Designing a minibinder against a RinA family regulator

The target is a phage transcriptional regulator of the RinA family, from Bacillota. The site is mostly helical and draws on the beginning, middle and end of the sequence shown.

Target: MVKTGTVHTEILKSLVNEFLSYSYWQRQKSELEEDLAILEERMYELSGISYDGIPQKNRKQNQESRLIQLITDKEKIEERLRFIQSKEDFVKEMMDIMSENDQEFIMKSLIYRSAYDTNDSIGMKSSITESGVRYKINTIISRTFEEYLTKETKKGGKVEQTAG

Starting binder, 81 residues: DILDEIEELIDEAEELFEKIKKKPDEAAKKEAELQYHFVIRRGPSAFLAARSNGDDPDFDELKQFKKIIKLILKEFKKLLE

Modelled complex:
């Protein structure tokens, strides 16, 4: 690990935060998937055939406007789901590089960390000090990210970003 | 617009990184490669966050990314003197 001060520290904090937020994003994904299912049901109902013979004066225009709004809302949900998927994919790819022992530790210390957990409380469960927990997290994440970047270079050699 | 600002910062980081690759200092090049690849891997996530919120992007994530890339640019400029 190279000592470059503030830059290295901020990168490491950002990487650790990805793991800390993983469970939150899984819950948000579930909520959005439920919202999407409800929205798709409404779109199906609006596009269905009606036999009630209701006069057509403003009905067709109102249905088109409502359907356009539902399509817009669906697109927003789908974009949010793609964002969440990219967050989950990064964490999963990092986890796949780790050894089984490192995976278990990161699951306990970051992914399943409760709001009331501290490095001290996690350390007591693992028989290590608070500073030992912090050092172990930082070491695993930093080493894994370096391997992640090496693996991405070999896999495709692509560094091209996908901009929306 | 913070998104336009971030795009300009990413473009500048790429330009400076290409110049750093030409220098003989292998340790500096390896560190710059790590920092630049962080920008590339995290940039798409920041733009997806902005898109998912419509006109109300995830301001905290974008601010954090902007802070980091500015620090990276400062380091890159030092390497180039």

Every structure and effect described here is computed, not measured. Each step mutates the running best, initially the starting binder. Residues belong to the binder unless assigned to the target.

1. Does E31F/I68V impair binding? Yes, predicted binding is severely impaired, and the starting binder stays. Beforehand, E31 in helix 2 touches target V2, and I68 in helix 3 rests against target E10. The variant cannot be placed reliably, so its contacts offer no explanation.

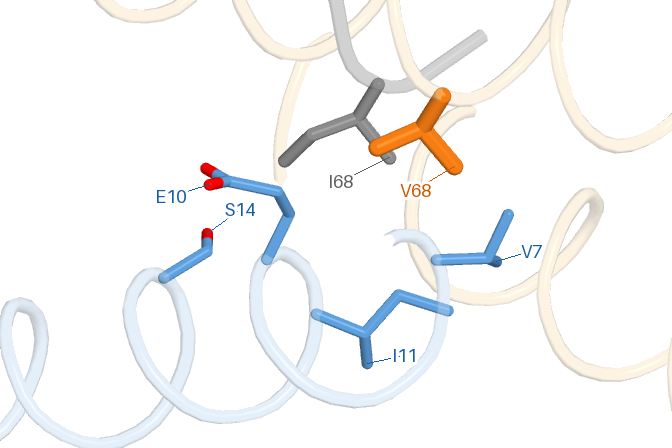
I68V, overlaid on the earlier pose, with the old side chain gray, the new one orange and target V7, E10, I11 and S14 blue. In every panel, a dashed line is a polar contact in that particular model; the text goes by what most predictions agree on, which may be fewer bonds.

2. How does I40V/R42L affect the bound state? Its modelled stability is about the same, and the pair is not kept. In helix 2, V40 loses the contact with target V159, while L42 trades a salt bridge to target E18 for packing against target E18 and F90. The pose shifts, and gains may offset losses.

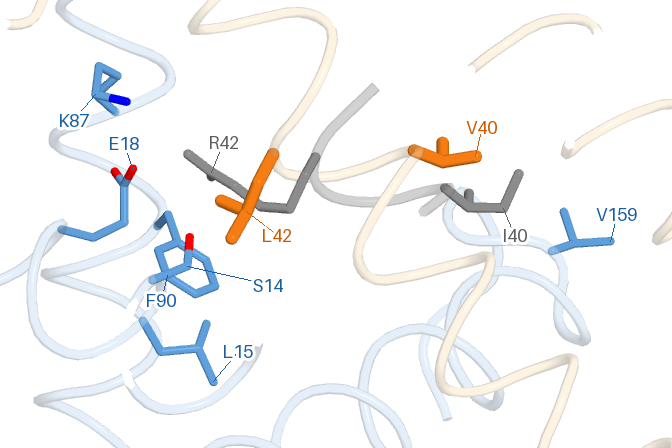
R42L and I40V with target L15, E18, K87, F90 and V159.

3. Is E61F/I68H affinity-enhancing, affinity-reducing or neutral? It is predicted to be strongly affinity-reducing and is dropped. In helix 3, phenylalanine cannot keep the salt bridge from E61 to target K87, and histidine puts a polar ring where I68 meets target E10. Either could explain why no dependable pose emerges.

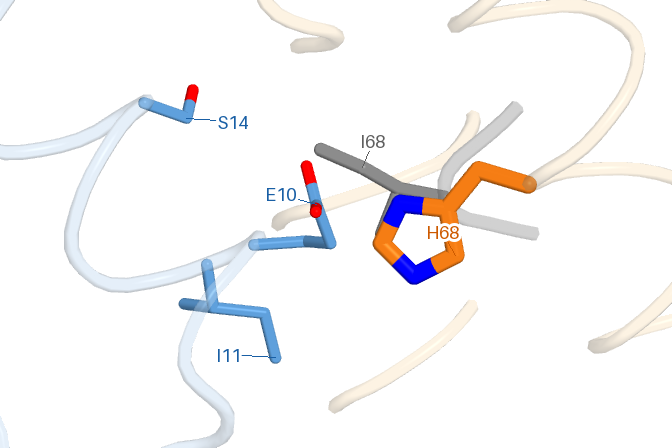
I68H with target E10, I11 and S14.

4. What verdict would you give Q64R/E75L? Very unfavourable; computed binding falls sharply, and neither mutation stays. In helix 3, Q64 only grazes target S14, and E75 brushes target T4 and V7. Such light contacts do not explain why the variant has no reliable placement.

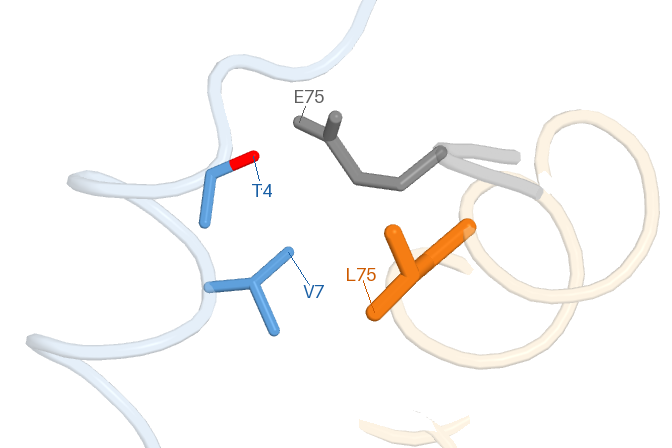
E75L with target T4 and V7.

5. What would you expect Q35R/A49E to do to binding? It is predicted to weaken it greatly and is discarded. In helix 2, Q35 lies against target V7 and A49 against target F83. Both mutations bring charge to nonpolar partners, which may be why no convincing complex forms.

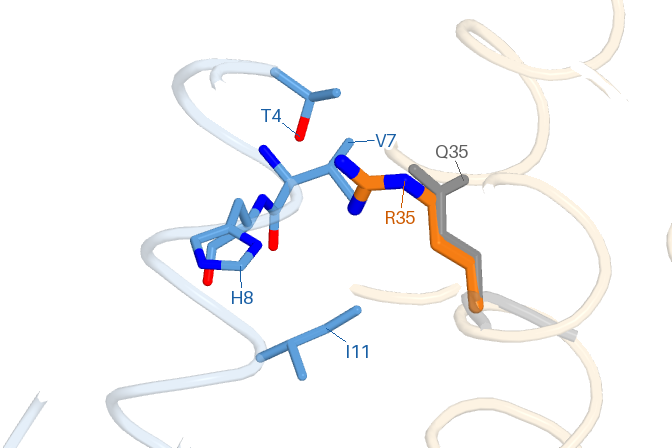
Q35R, overlaid on the earlier pose, with target T4, V7, H8 and I11.

6. Does R51F/Q64F impair binding? Yes, predicted binding is much poorer, and the starting binder remains. R51 in helix 2 originally lies against target E79, and Q64 skims target S14. Phenylalanine may suit these polar neighbours badly, but the new pose is too uncertain to tell.

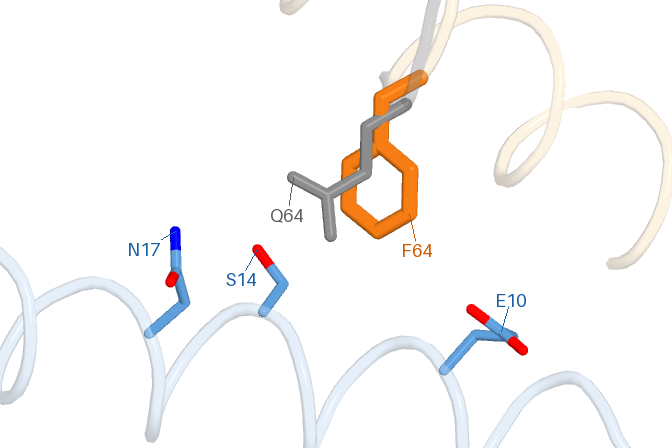
Q64F with target E10, S14 and N17.

7. How would you characterise the impact of R42F/N53G? The modelled bound state is stabilised, and this becomes the running best. F42 gives up the salt bridge to target E18 but packs against target L15, E18 and F90, and R41 also reaches target F90. The ring plausibly covers a nonpolar patch while removing a positive charge near target K87. The loop mutation N53G loses a faint contact with target R80 and may also contribute.

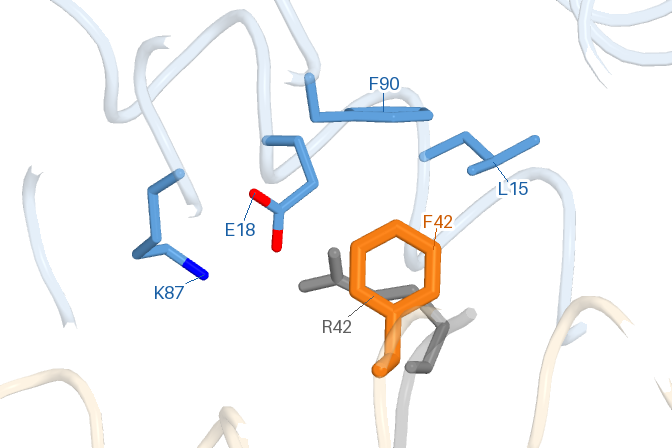
R42F with target L15, E18, K87 and F90.

8. How would you classify H37Y/F42E? It is affinity-reducing by prediction and is rejected. Y37 in helix 2 keeps target L149 and adds target E152. E42 forms a salt bridge with target K87, but sacrifices the ring's packing and sits near the like charge of target E18, a plausible cost. Salt bridges from R51 to target E79 and D58 to target R80 also disappear.

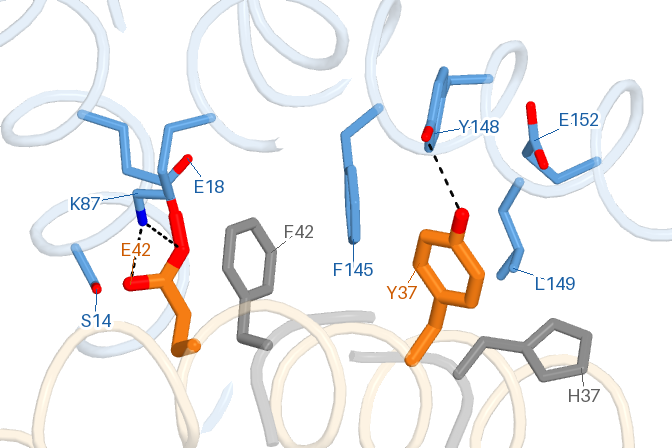
F42E and H37Y with target E18, K87, L149 and E152.

9. What is your verdict on Q35R/I72A? Very unfavourable; predicted binding drops steeply, and the running best stands. Q35 rests on target V7, which I72 in helix 3 just reaches, whereas the variant has no trustworthy pose. Together with step 5, this casts suspicion on R35, though neither step tests it alone.

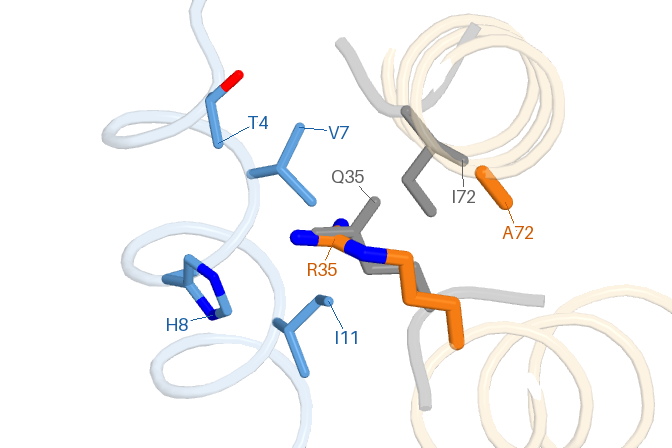
Q35R and I72A with target T4, V7, H8 and I11.

10. What, if anything, should F38Y/A49L do to binding? It is expected to strengthen it, and both mutations carry forward. Y38 in helix 2 retains the ring's contacts with target I11, S14 and F145, adds target L15, and hydrogen bonds to target S14. Tyrosine seems suited to a nonpolar surface with a polar edge. L49 keeps the contact with target F83, now with a larger side chain.

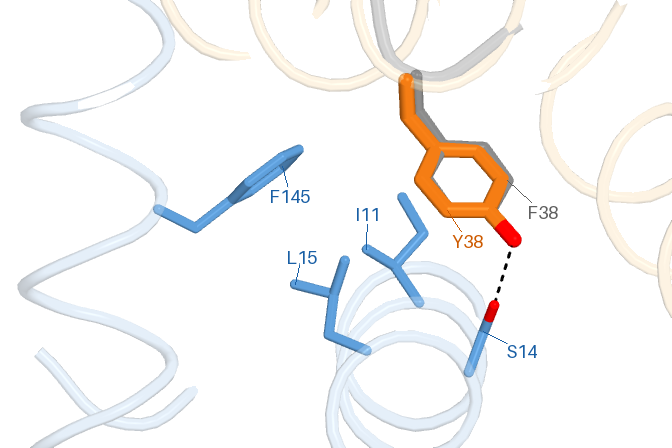
F38Y with target I11, S14, L15 and F145.

11. Does L34F/L71R impair binding? Yes, modelled binding is impaired, so the pair is dropped. In helix 2, F34 keeps target F145 but exchanges target L149 for target H8 and I11. In helix 3, R71 replaces packing on target E10 with a salt bridge and touches target V7. K67 loses its own bridge to that glutamate, so the arginine may merely displace it.

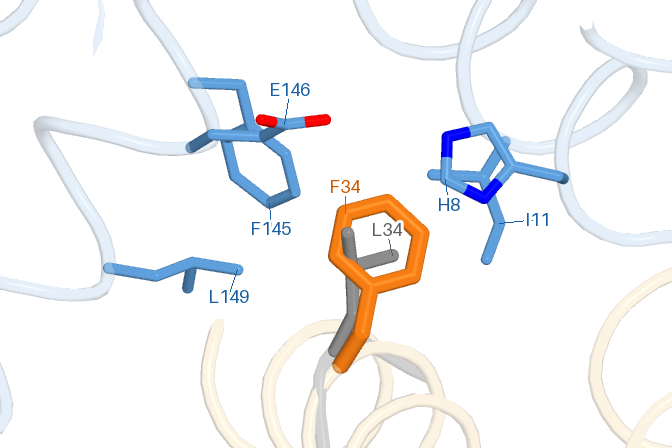
L34F with target H8, I11, F145 and L149.

12. What impact does Y38F/E61D have on the bound state? It is destabilised in the prediction, and the running best is retained. F38 packs against the same residues as tyrosine but lacks the hydrogen bond to target S14. The shorter D61 loses the salt bridge to target K87. Either loss could matter.

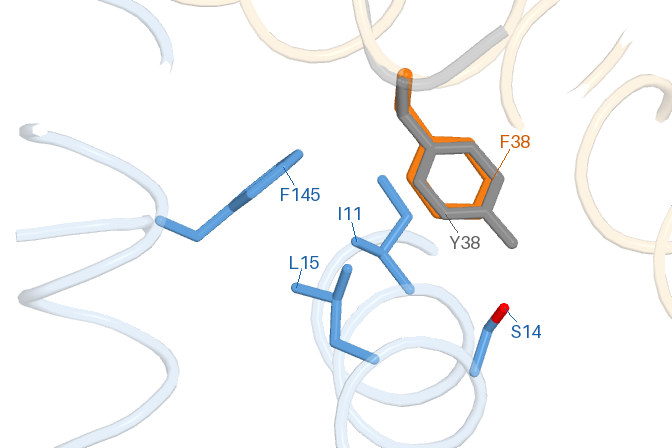
Y38F with target I11, S14, L15 and F145.

13. Is S45Q/E61D affinity-enhancing, affinity-reducing or neutral? It is predicted to be affinity-enhancing and becomes the running best. S45 in helix 2 touches target F83 and hydrogen bonds to target S86. The longer Q45 keeps both, adds a hydrogen bond to target E18, and packs against target S86 and K87. D61 only brushes target K87. Since step 12 shares E61D, the contrast suggests that Q45 helps, that losing Y38 hurts, or both.

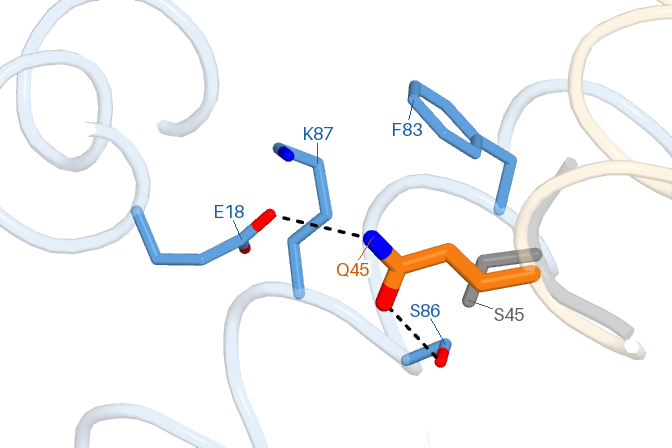
S45Q with target E18, F83, S86 and K87.

14. What verdict does L34M/L71M deserve? Favourable; computed binding goes up, and both are kept. M34 holds target F145 and L149 while exchanging target M1 and E146 for target I11. M71 keeps target T6 and E10 and adds target V7, which E75 now also packs against. Flexible methionines may fit these surfaces better, though their contributions cannot be separated.

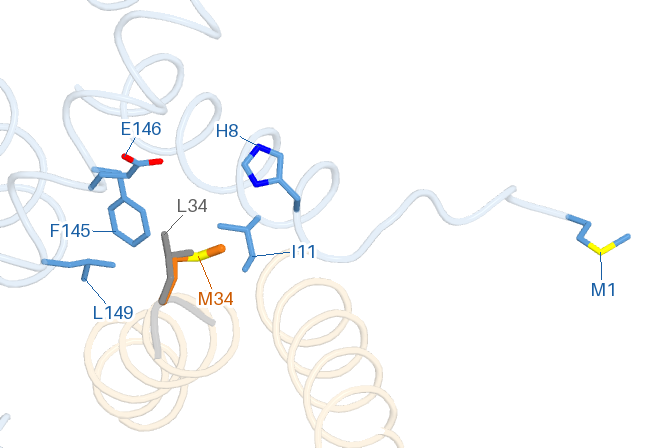
L34M with target M1, I11, F145, E146 and L149.

15. What would you expect of E15D/K78Q? It is predicted to weaken binding and is set aside. Neither position 15 in helix 1 nor position 78 in helix 3 contacts the target steadily, before or after. Q45 loses a hydrogen bond to the backbone of target K87, but the mutated positions offer no direct explanation.

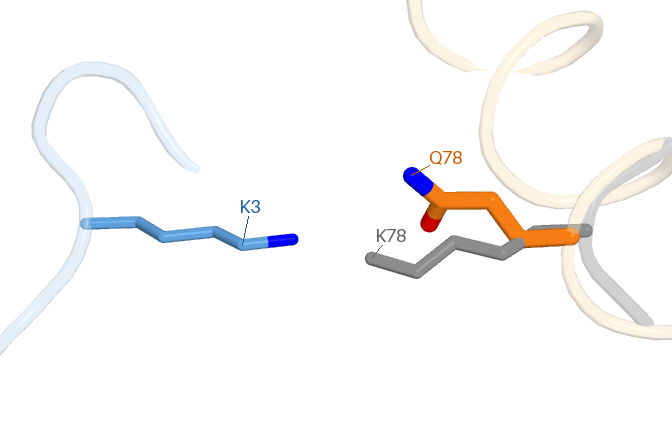
K78Q with target K3.

16. Does M34Y/D55K impair binding? Yes, predicted binding is impaired, and neither is adopted. Y34 adds target H8 and E146 to methionine's contacts, but Y38 loses target L15 and Q45 loses its bond to the backbone of target K87. Loop position 55 makes no steady contact either way. As in step 11, a ring at position 34 may disturb the fit further along the helix.

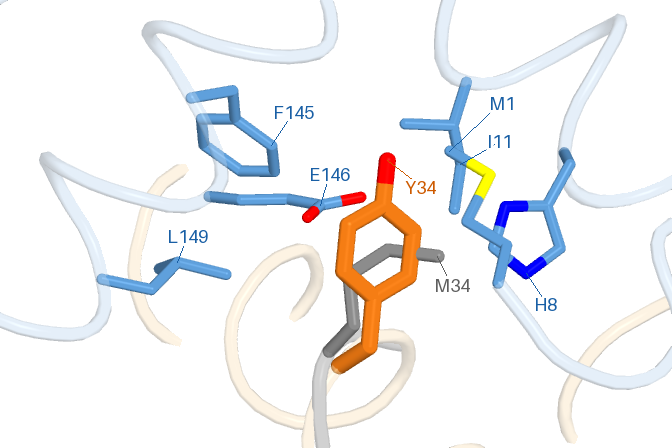
M34Y with target H8, I11, F145, E146 and L149.

17. How would you characterise the impact of E14M/I68A? The modelled bound state is greatly destabilised, and the running best stands. Position 14 in helix 1 has no lasting target contact in either form. A68 keeps target E10 but loses target I11, and M34, Y38 and Q45 also shed contacts. With steps 1 and 3, this suggests that isoleucine's size and shape matter here, although each step includes another mutation.

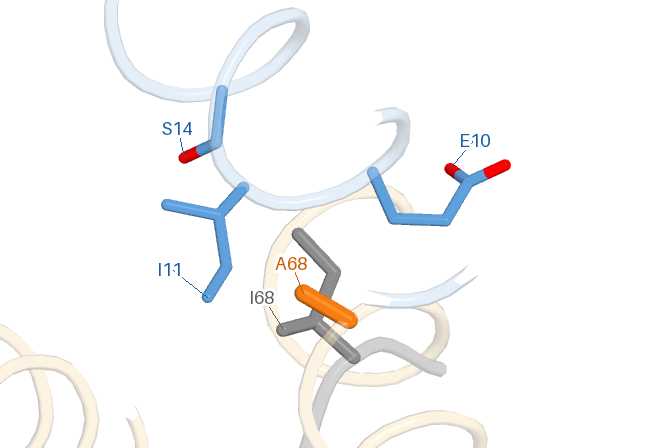
I68A with target E10, I11 and S14.

The best design comes from step 14 and carries L34M/F38Y/R42F/S45Q/A49L/N53G/E61D/L71M. Its predicted binding is far better than the starting binder's, and its interface is modelled with confidence.

Final binder: DILDEIEELIDEAEELFEKIKKKPDEAAKKEAEMQYHYVIRFGPQAFLLARSGGDDPDFDDLKQFKKIIKMILKEFKKLLE

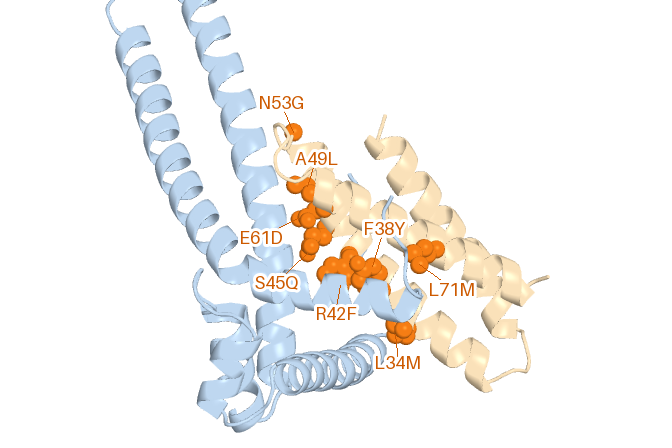
The final complex, with the target pale blue, the binder pale orange and the side chains that differ from the start as orange spheres.

The predictions favour an interface carried by helix 2. It presents flexible, nonpolar M34 to target I11, F145 and L149, a ring with a hydroxyl at Y38 to target S14 and its nonpolar neighbours, and aromatic F42 to target L15 and F90. Long polar side chains supply hydrogen bonds, R41 to target S86 and Y148, and Q45 to target E18, S86 and K87. L48 and L49 cover target F83. Helix 3 adds nonpolar I68 against target E10 and I11, and M71 against target T6, V7 and E10. Salt bridges join R51, D58 and K67 to target E79, R80 and E10 respectively.

Because the mutations come in pairs, single-position preferences remain inferences. With that caution, the predictions argue against rings at position 34, arginine at 35 or 71, glutamate at 42 or 49, and smaller or polar replacements for I68.